# Interface substitutions in a minibinder for a Pseudomonas DUF3077 protein

Target, a DUF3077 domain-containing protein from Pseudomonas: MKKATPNPPPSTSDAAPQTPPNLIFTVRPGLNTEAALSNASEMLESATVCAYDCAEHLEGSGRKQVLAMAQMIEIAQLLVDEALNRECPVT

Starting design, a 90-residue minibinder: SNLSLEELLLGFKEFTMALIALILSFAVREGVITEKEAEDFYNAMHRFFFEGTLSKKEKKAIRKAAKKIYEYLEDEEDSFEEFIDNLNNA

The predicted pose of the binder on its target:
């Protein structure tokens, strides 16, 4: 696990002004796409913080459920950040 | 008031399930997991969050899909093991 190896997104390479079918974090570059992905990342970060804070007040099965939720939220944030980097690279 | 603490916690669980659906859709689209693996993972996580229990079959389904997803993300092995430990509330 030595490299950050993002997979290139295949469906947006069609270079057409159309929404990809079966949307899977494949977002057309555009005025609202960067803002939407950036806002989603910030919301997921906040949700993660809230989840870990809640877990500190829980025990047993409830605590483990919330910790698992936080981990899923973190994965979602990683995917959103990856989509942002591929669709809206820093200039 | 119509909103109780229980409704807020339910909303949080449903929010997380929606994120799981997005994660799984991405993983299937990228060829990381199959549609069947995604379905089994989704249903198992739903049971875990809403009933607090998992069968051995469901734990296997979660482990199988999660391993592939964490490996694809090049995340630390510790993150995968921590996730599995949270599910193995034995």
């Amino acid at each position: 696990m030595k490299k950050a190896t993002p997979n290139p997104p295949p469906s947006t390479s069609d270079a057409a002004p159309q929404t990809p079918p079966n949307l899977i974090f494949t977002v057309r570059p555009g005025l609202n796409t960067e803002a939407a992905l950036s806002n989603a990342s910030e919301m997921l970060e906040s949700a993660t913080v809230c989840a870990y804070d809640c877990a500190e007040h829980l025990e047993g099965s409830g605590r483990k459920q919330v910790l698992a939720m936080a981990q899923m939220i973190e994965i979602a944030q990683l995917l959103v950040d990856e989509a942002l980097n591929r669709e809206c690279p820093v200039t | 008031s119509n909103l109780s603490l229980e409704e807020l916690l339910l909303g949080f669980k449903e929010f997380t399930m929606a994120l799981i659906a997005l994660i799984l859709s991405f993983a299937v689209r990228e060829g990381v997991i199959t549609e069947k693996e995604a379905e089994d993972f989704y249903n198992a996580m739903h049971r875990f969050f809403f009933e607090g229990t998992l069968s051995k079959k469901e734990k296997k389904a979660i482990r199988k899909a999660a391993k592939k997803i964490y490996e694809y993300l090049e995340d630390e092995e510790d993150s995968f093991e921590e996730f599995i430990d949270n599910l193995n509330n034995a």

The site is a largely nonpolar, helical face of the target. One stretch supplies L44, A47, A51 and C54, and another runs from K64 and Q65 through A68, M69 and M72 to I75, A76 and L79. Binder helix 1 lies across both, while helices 2, 3 and 4 meet the second.

All structures and changes in binding described here are computed predictions, with no laboratory measurement behind them. Each trial makes one or two substitutions in the parent, meaning the best binder design so far, and is compared with it.

## Around target A68 and M69

Trial 1 makes F48H in helix 2, where the phenylalanine rests against target Q65 and A68 and forms a backbone hydrogen bond to Q65. The variant comes out behind in the prediction. Histidine keeps the hydrogen bond but loses the packing. Elsewhere, binder F12 leaves target M69 and binder D85 gains a salt bridge to target K64. The smaller, more polar ring probably covers this surface less well.

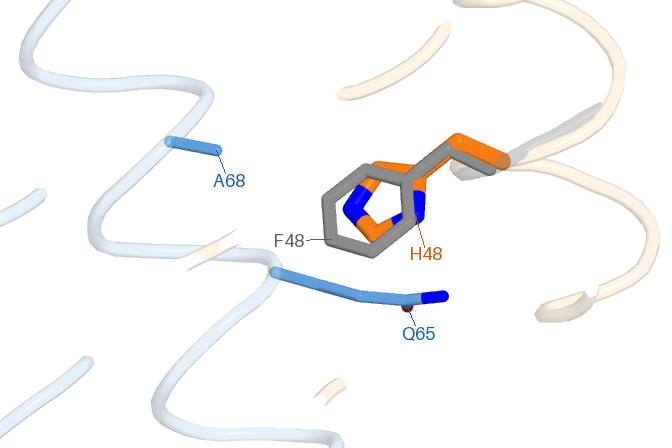
F48H beside target Q65 and A68, with the old side chain in gray, the new one in orange and target residues in blue. In every panel, a dashed line is a polar contact in that particular model; the text counts only contacts that most of the models share.

Trial 2 pairs R29L in helix 1 with F83N in helix 4. R29 has no lasting contact with the target, whereas F83 lies on target A68, Q71 and M72. The prediction puts the pair behind the parent, and the binder can no longer be placed reliably. Trading an interface ring for a small polar amide is the likelier cause, although neither substitution is tested alone.

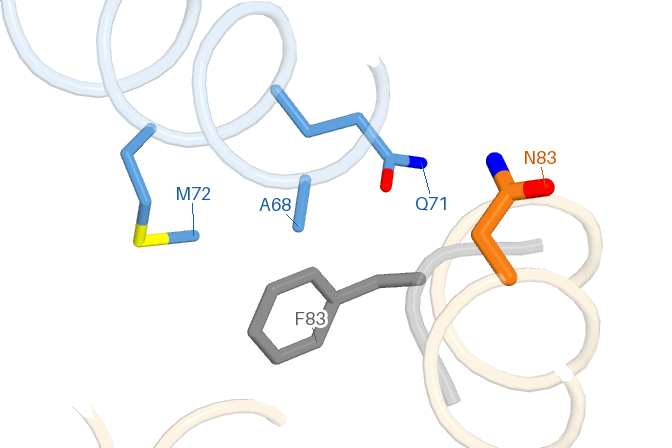
F83N laid onto the parent's pose, with target A68, Q71 and M72.

In trial 3, T16W replaces a helix 1 threonine that sits against target M69 and M72. This variant comes out far behind, with no dependable binding pose. The space between the helices probably cannot hold a tryptophan without forcing them apart.

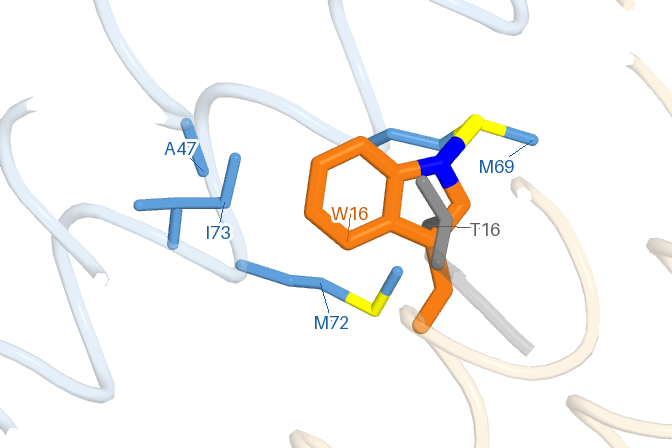
T16W among target A47, M69, M72 and I73.

Trial 4 makes L19A one turn along helix 1, where the leucine contacts target L44, I73 and A76. It comes out ahead in the prediction and becomes the parent. Alanine only grazes those residues, but binder F15 now reaches target M43, and binder L22 settles on target A76 and V80. Removing bulk here may let the helix seat better, so that its neighbors do more of the packing.

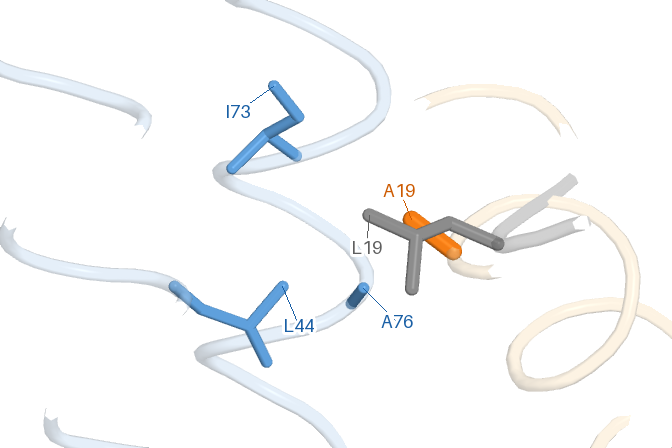
L19A facing target L44, I73 and A76.

## Along the target helix from K64 to V80

Trial 5 tries N89Q near the end of helix 4, where the asparagine leans on target K64. The result is about level with the parent, and N89 stays. Glutamine touches the same lysine, while binder F15 loses target M43. This edge position seems to accommodate either length of amide.

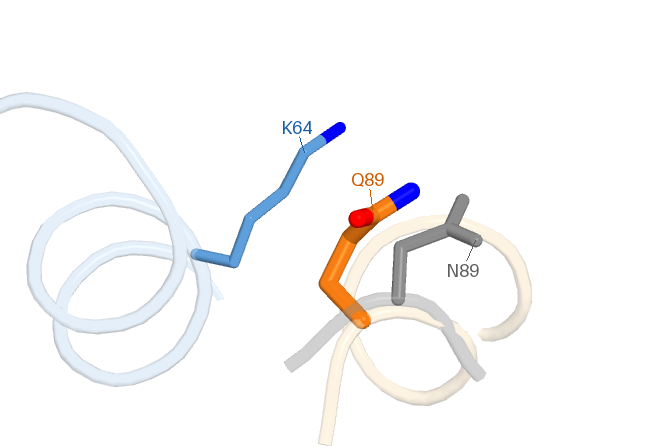
N89Q next to target K64.

Trial 6 makes M45R in helix 2, at a methionine that only brushes target M72. The variant falls far behind in the prediction and has no reliable pose. So light a contact does not explain the size of the effect. One possibility is that M45 supports the binder's own nonpolar packing, where a charge would be costly to bury.

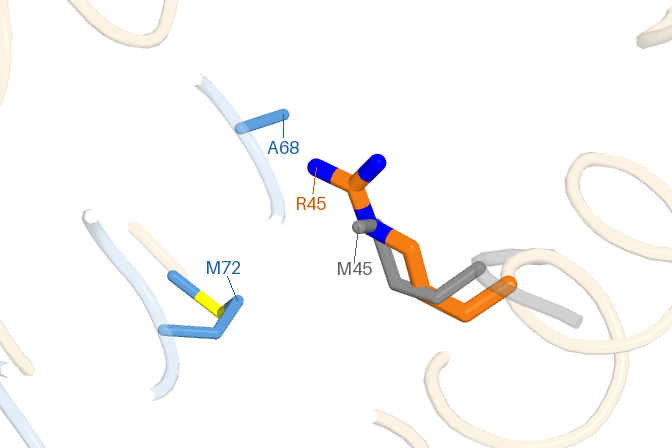
M45R laid onto the parent's pose, near target A68 and M72.

In trial 7, L22I changes the helix 1 leucine lying on target A76 and V80. The two designs come out roughly even, so the parent is kept. Isoleucine retains only a glancing contact with target V80, which suggests that the exact fit of a nonpolar residue here matters little.

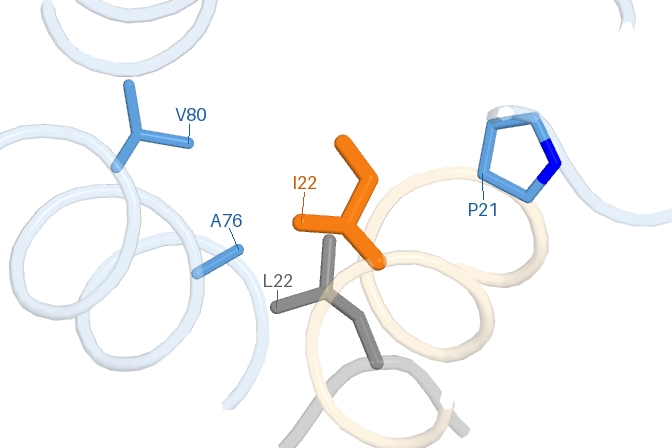
L22I with target P21, A76 and V80.

Trial 8 substitutes F49M in helix 2, where the ring covers target A68 and M69. In the prediction it comes out behind. Methionine holds on to target M69 and makes a backbone hydrogen bond to Q65, but it loses A68. Binder F12 also picks up target A47. A flexible chain apparently cannot replace a broad ring over the small alanine, even with these additions.

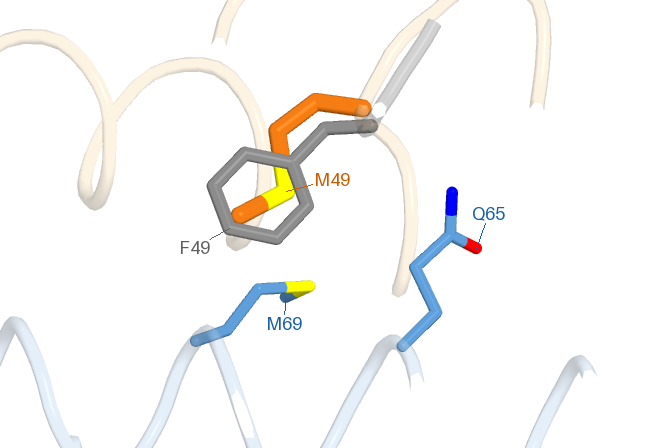
F49M beside target Q65 and M69.

Trial 9 makes I23Y in helix 1. The isoleucine nests among target M72, I75, A76 and L79. Tyrosine leaves the design far behind the parent, and its placement on the target becomes uncertain. The long ring and its hydroxyl are probably too much for this close, nonpolar setting.

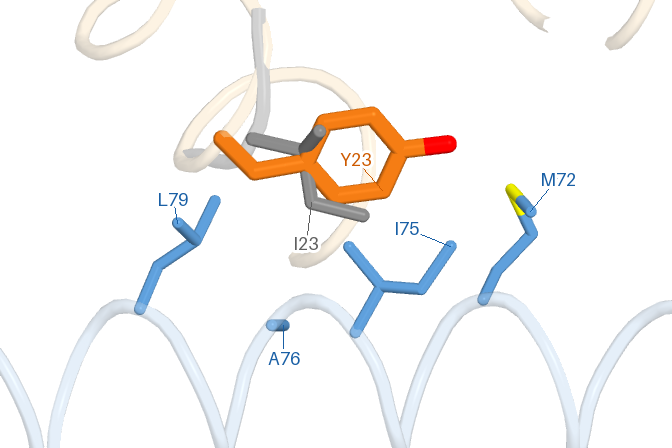
I23Y laid onto the parent's pose, among target M72, I75, A76 and L79.

Trial 10 tries I23M at the same isoleucine, starting from the same contacts. It comes out behind in the prediction. Methionine reaches all of the isoleucine's partners, and binder Y72 and L73 gain target E82 and L78 respectively, while binder L22 loses target A76. The contacts alone do not account for the result, but a longer, unbranched side chain may seat the helix less well than a compact one.

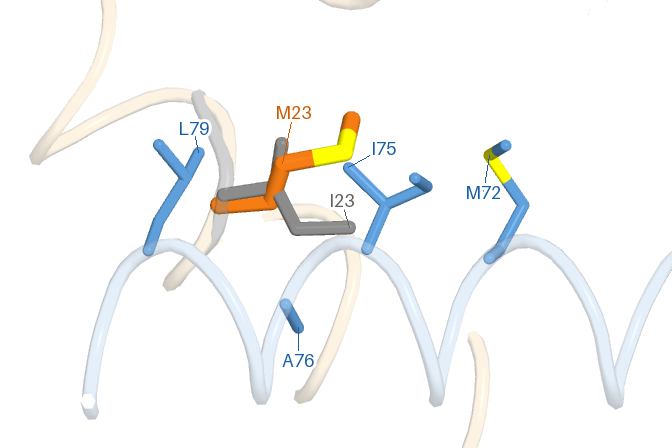
I23M with target M72, I75, A76 and L79.

Trial 11 makes F48A. In this parent, the phenylalanine meets target Q65 through both packing and a backbone hydrogen bond. The prediction places the variant behind. The hydrogen bond again survives without the packing. Binder L22 moves from target A76 and V80 to target I24, and binder N86 and A90 pick up target L67 and Q65 respectively. Together with F48H, this suggests that the phenyl ring contributes something the backbone bond cannot supply.

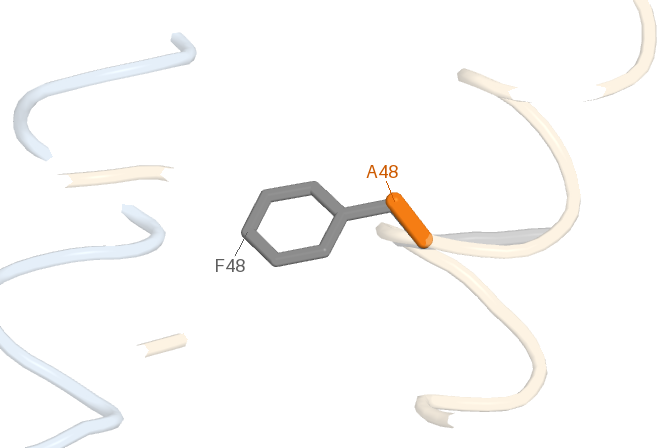
F48A on the binder, with no target residue near enough to be drawn.

Trial 12 combines L22Q and F49L, changing the leucine on target A76 and V80 and the phenylalanine on target A68 and M69. Together they come out behind the parent. Q22 contacts target F25 instead, and L49 keeps only target M69. The loss of A68 echoes F49M, but a polar glutamine leaving a nonpolar patch could also be responsible.

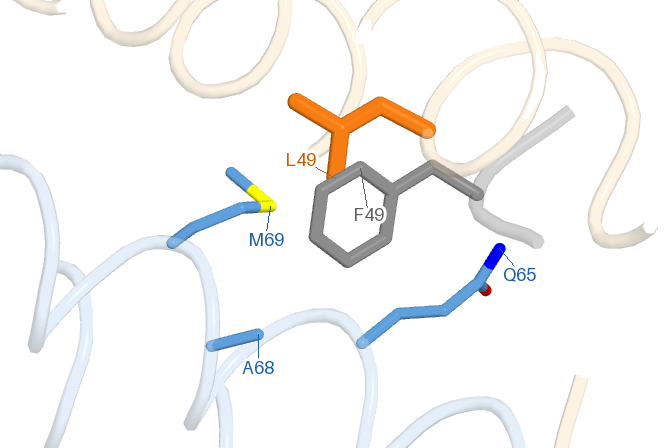
F49L near target Q65, A68 and M69.

## Helix 1 near target C50 and C54

Trial 13 makes F12L, at a ring that spans target A51 and M69. The variant comes out ahead in the prediction, and F12L is carried forward with L19A. Leucine keeps target A51, gives up M69 and adds C50 and C54. Its smaller, branched shape probably fits more closely against this patch of short side chains.

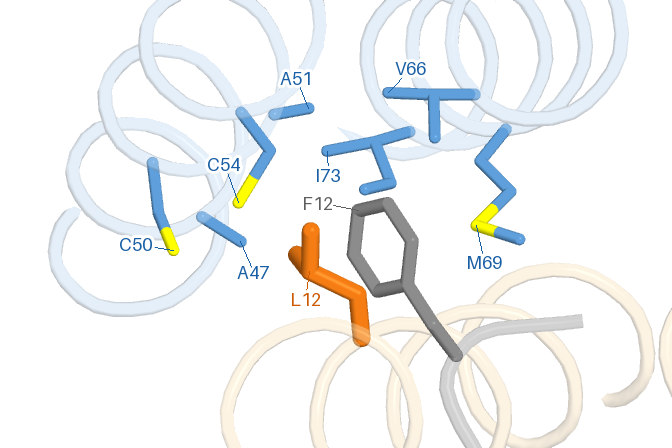
F12L with nearby target residues, including C50, A51, C54 and M69.

Trial 14 pairs L8K in helix 1 with L87V in helix 4. L8 contacts target C50 and C54, and L87 just reaches target A68. The prediction puts this pair ahead, and both substitutions join the parent. K8 still lies along target C54, V87 remains at the fringe of target A68, and binder F49 loses a contact with target Q65. These contacts offer no clear explanation. Lysine may suit an edge by packing its carbon chain while its charge stays in water, but neither substitution can be credited separately.

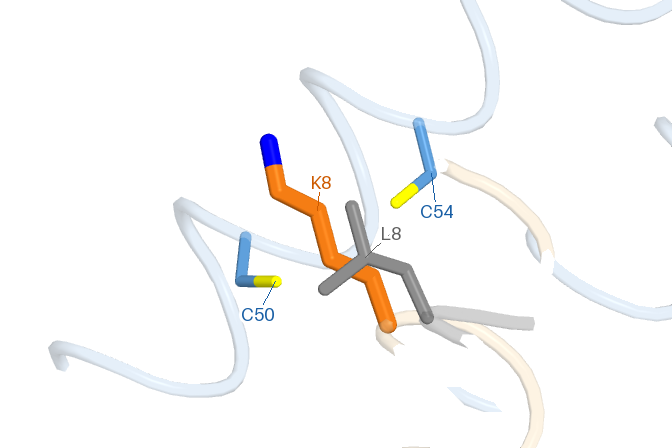
L8K beside target C50 and C54.

## Helix 1 across target M69 to L79

Trial 15 makes T16I and A18E. The threonine rests on target M69 and M72, and the alanine has no consistent partner on the target. This variant comes out behind, and its pose shifts. I16 contacts target M69 and I73, while E18 skims target L23 and I24. Binder K8 gains a salt bridge to target D53, and binder L5 reaches target H57. Meanwhile, binder K13 leaves target M69, and binder L22 trades target L79 for V80. Extra bulk at position 16 may displace the helix, consistent with T16W, though the new charge at position 18 could contribute.

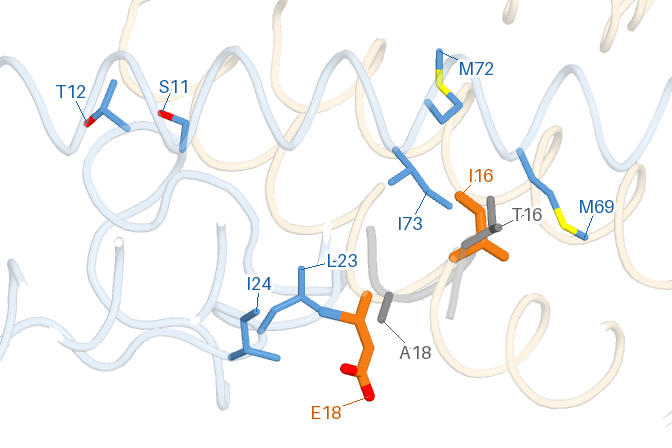
T16I and A18E with target residues including L23, I24, M69, M72 and I73.

In trial 16, I23T replaces the isoleucine that contacts target M72, I75, A76 and L79. It finishes about level in the prediction, and I23 is retained. Threonine keeps target I75 and L79, while binder L12 gains target A47 and binder F49 regains target Q65. Threonine shares isoleucine's branch at the beta carbon, which methionine and tyrosine lack, so compact shape may matter more here than a fully nonpolar surface.

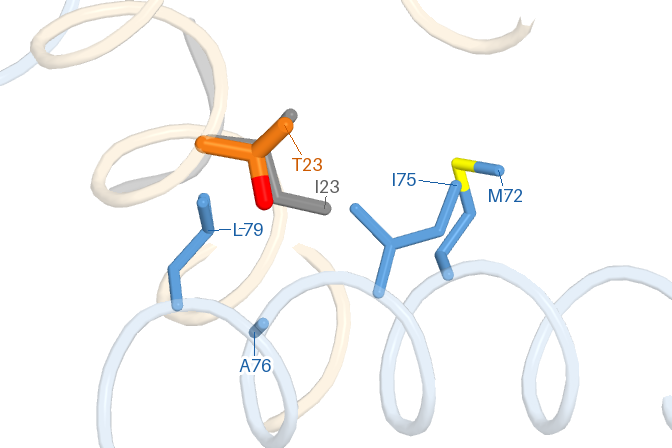
I23T among target M72, I75, A76 and L79.

Trial 17 makes F26I, where the ring leans on target L79. The variant comes out neither clearly ahead nor behind, and the parent stands. Isoleucine meets the same leucine. Binder L12 gains target A47, and binder L22 loses target A76 and L79. A nonpolar side chain seems sufficient here without being aromatic.

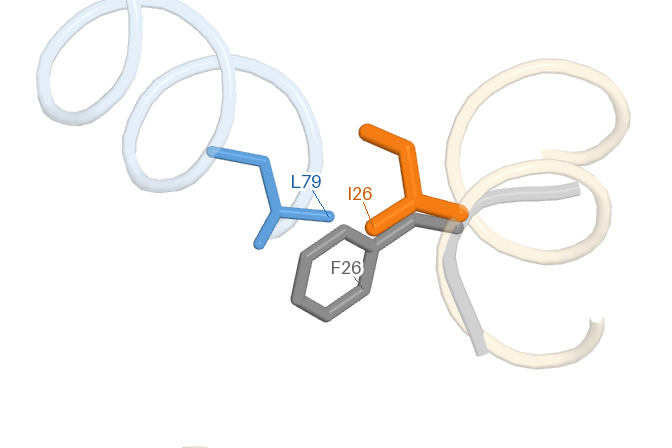
F26I against target L79.

## The whole interface

The best design overall is the trial 14 variant, which carries L8K, F12L, L19A and L87V. It comes out far ahead of the starting design in the prediction, and its interface is modelled with confidence.

Its sequence: SNLSLEEKLLGLKEFTMAAIALILSFAVREGVITEKEAEDFYNAMHRFFFEGTLSKKEKKAIRKAAKKIYEYLEDEEDSFEEFIDNVNNA

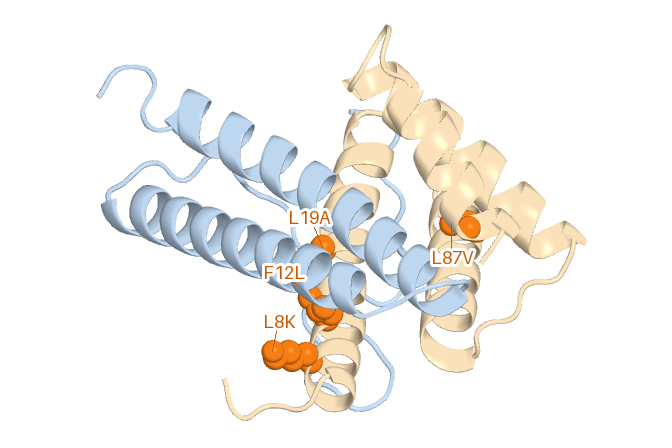
The final complex, with the target in pale blue, the binder in pale orange and side chains that differ from the start as orange spheres.

The predictions favor a binder whose helix 1 lies close along the target's nonpolar face, with modest side chains at its center. That means leucine at position 12 against target C50, A51 and C54, threonine at 16 against target M69 and M72, and alanine at 19. Position 23, near target I75 and L79, suits a compact, beta-branched residue, either isoleucine or threonine. Binder F15 adds packing on target M43, L44, A47 and I73, although it is never varied. Binder positions 22 and 26 both tolerate isoleucine, and lysine is compatible with the edge at position 8.

Around target Q65, A68 and M69, the predictions favor phenylalanine at binder positions 48 and 49. The same probably holds for position 83 over target A68, Q71 and M72, though that evidence comes from a paired substitution. Polar contacts line the rim, where binder D85 pairs with target K64 and binder S79 and N86 hydrogen bond to target Q71, but their individual value is untested.

For predicted binding, the changes to avoid are large aromatics at binder positions 16 and 23, methionine at 23, arginine in place of M45, and smaller or more polar replacements for the rings at 48 and 49.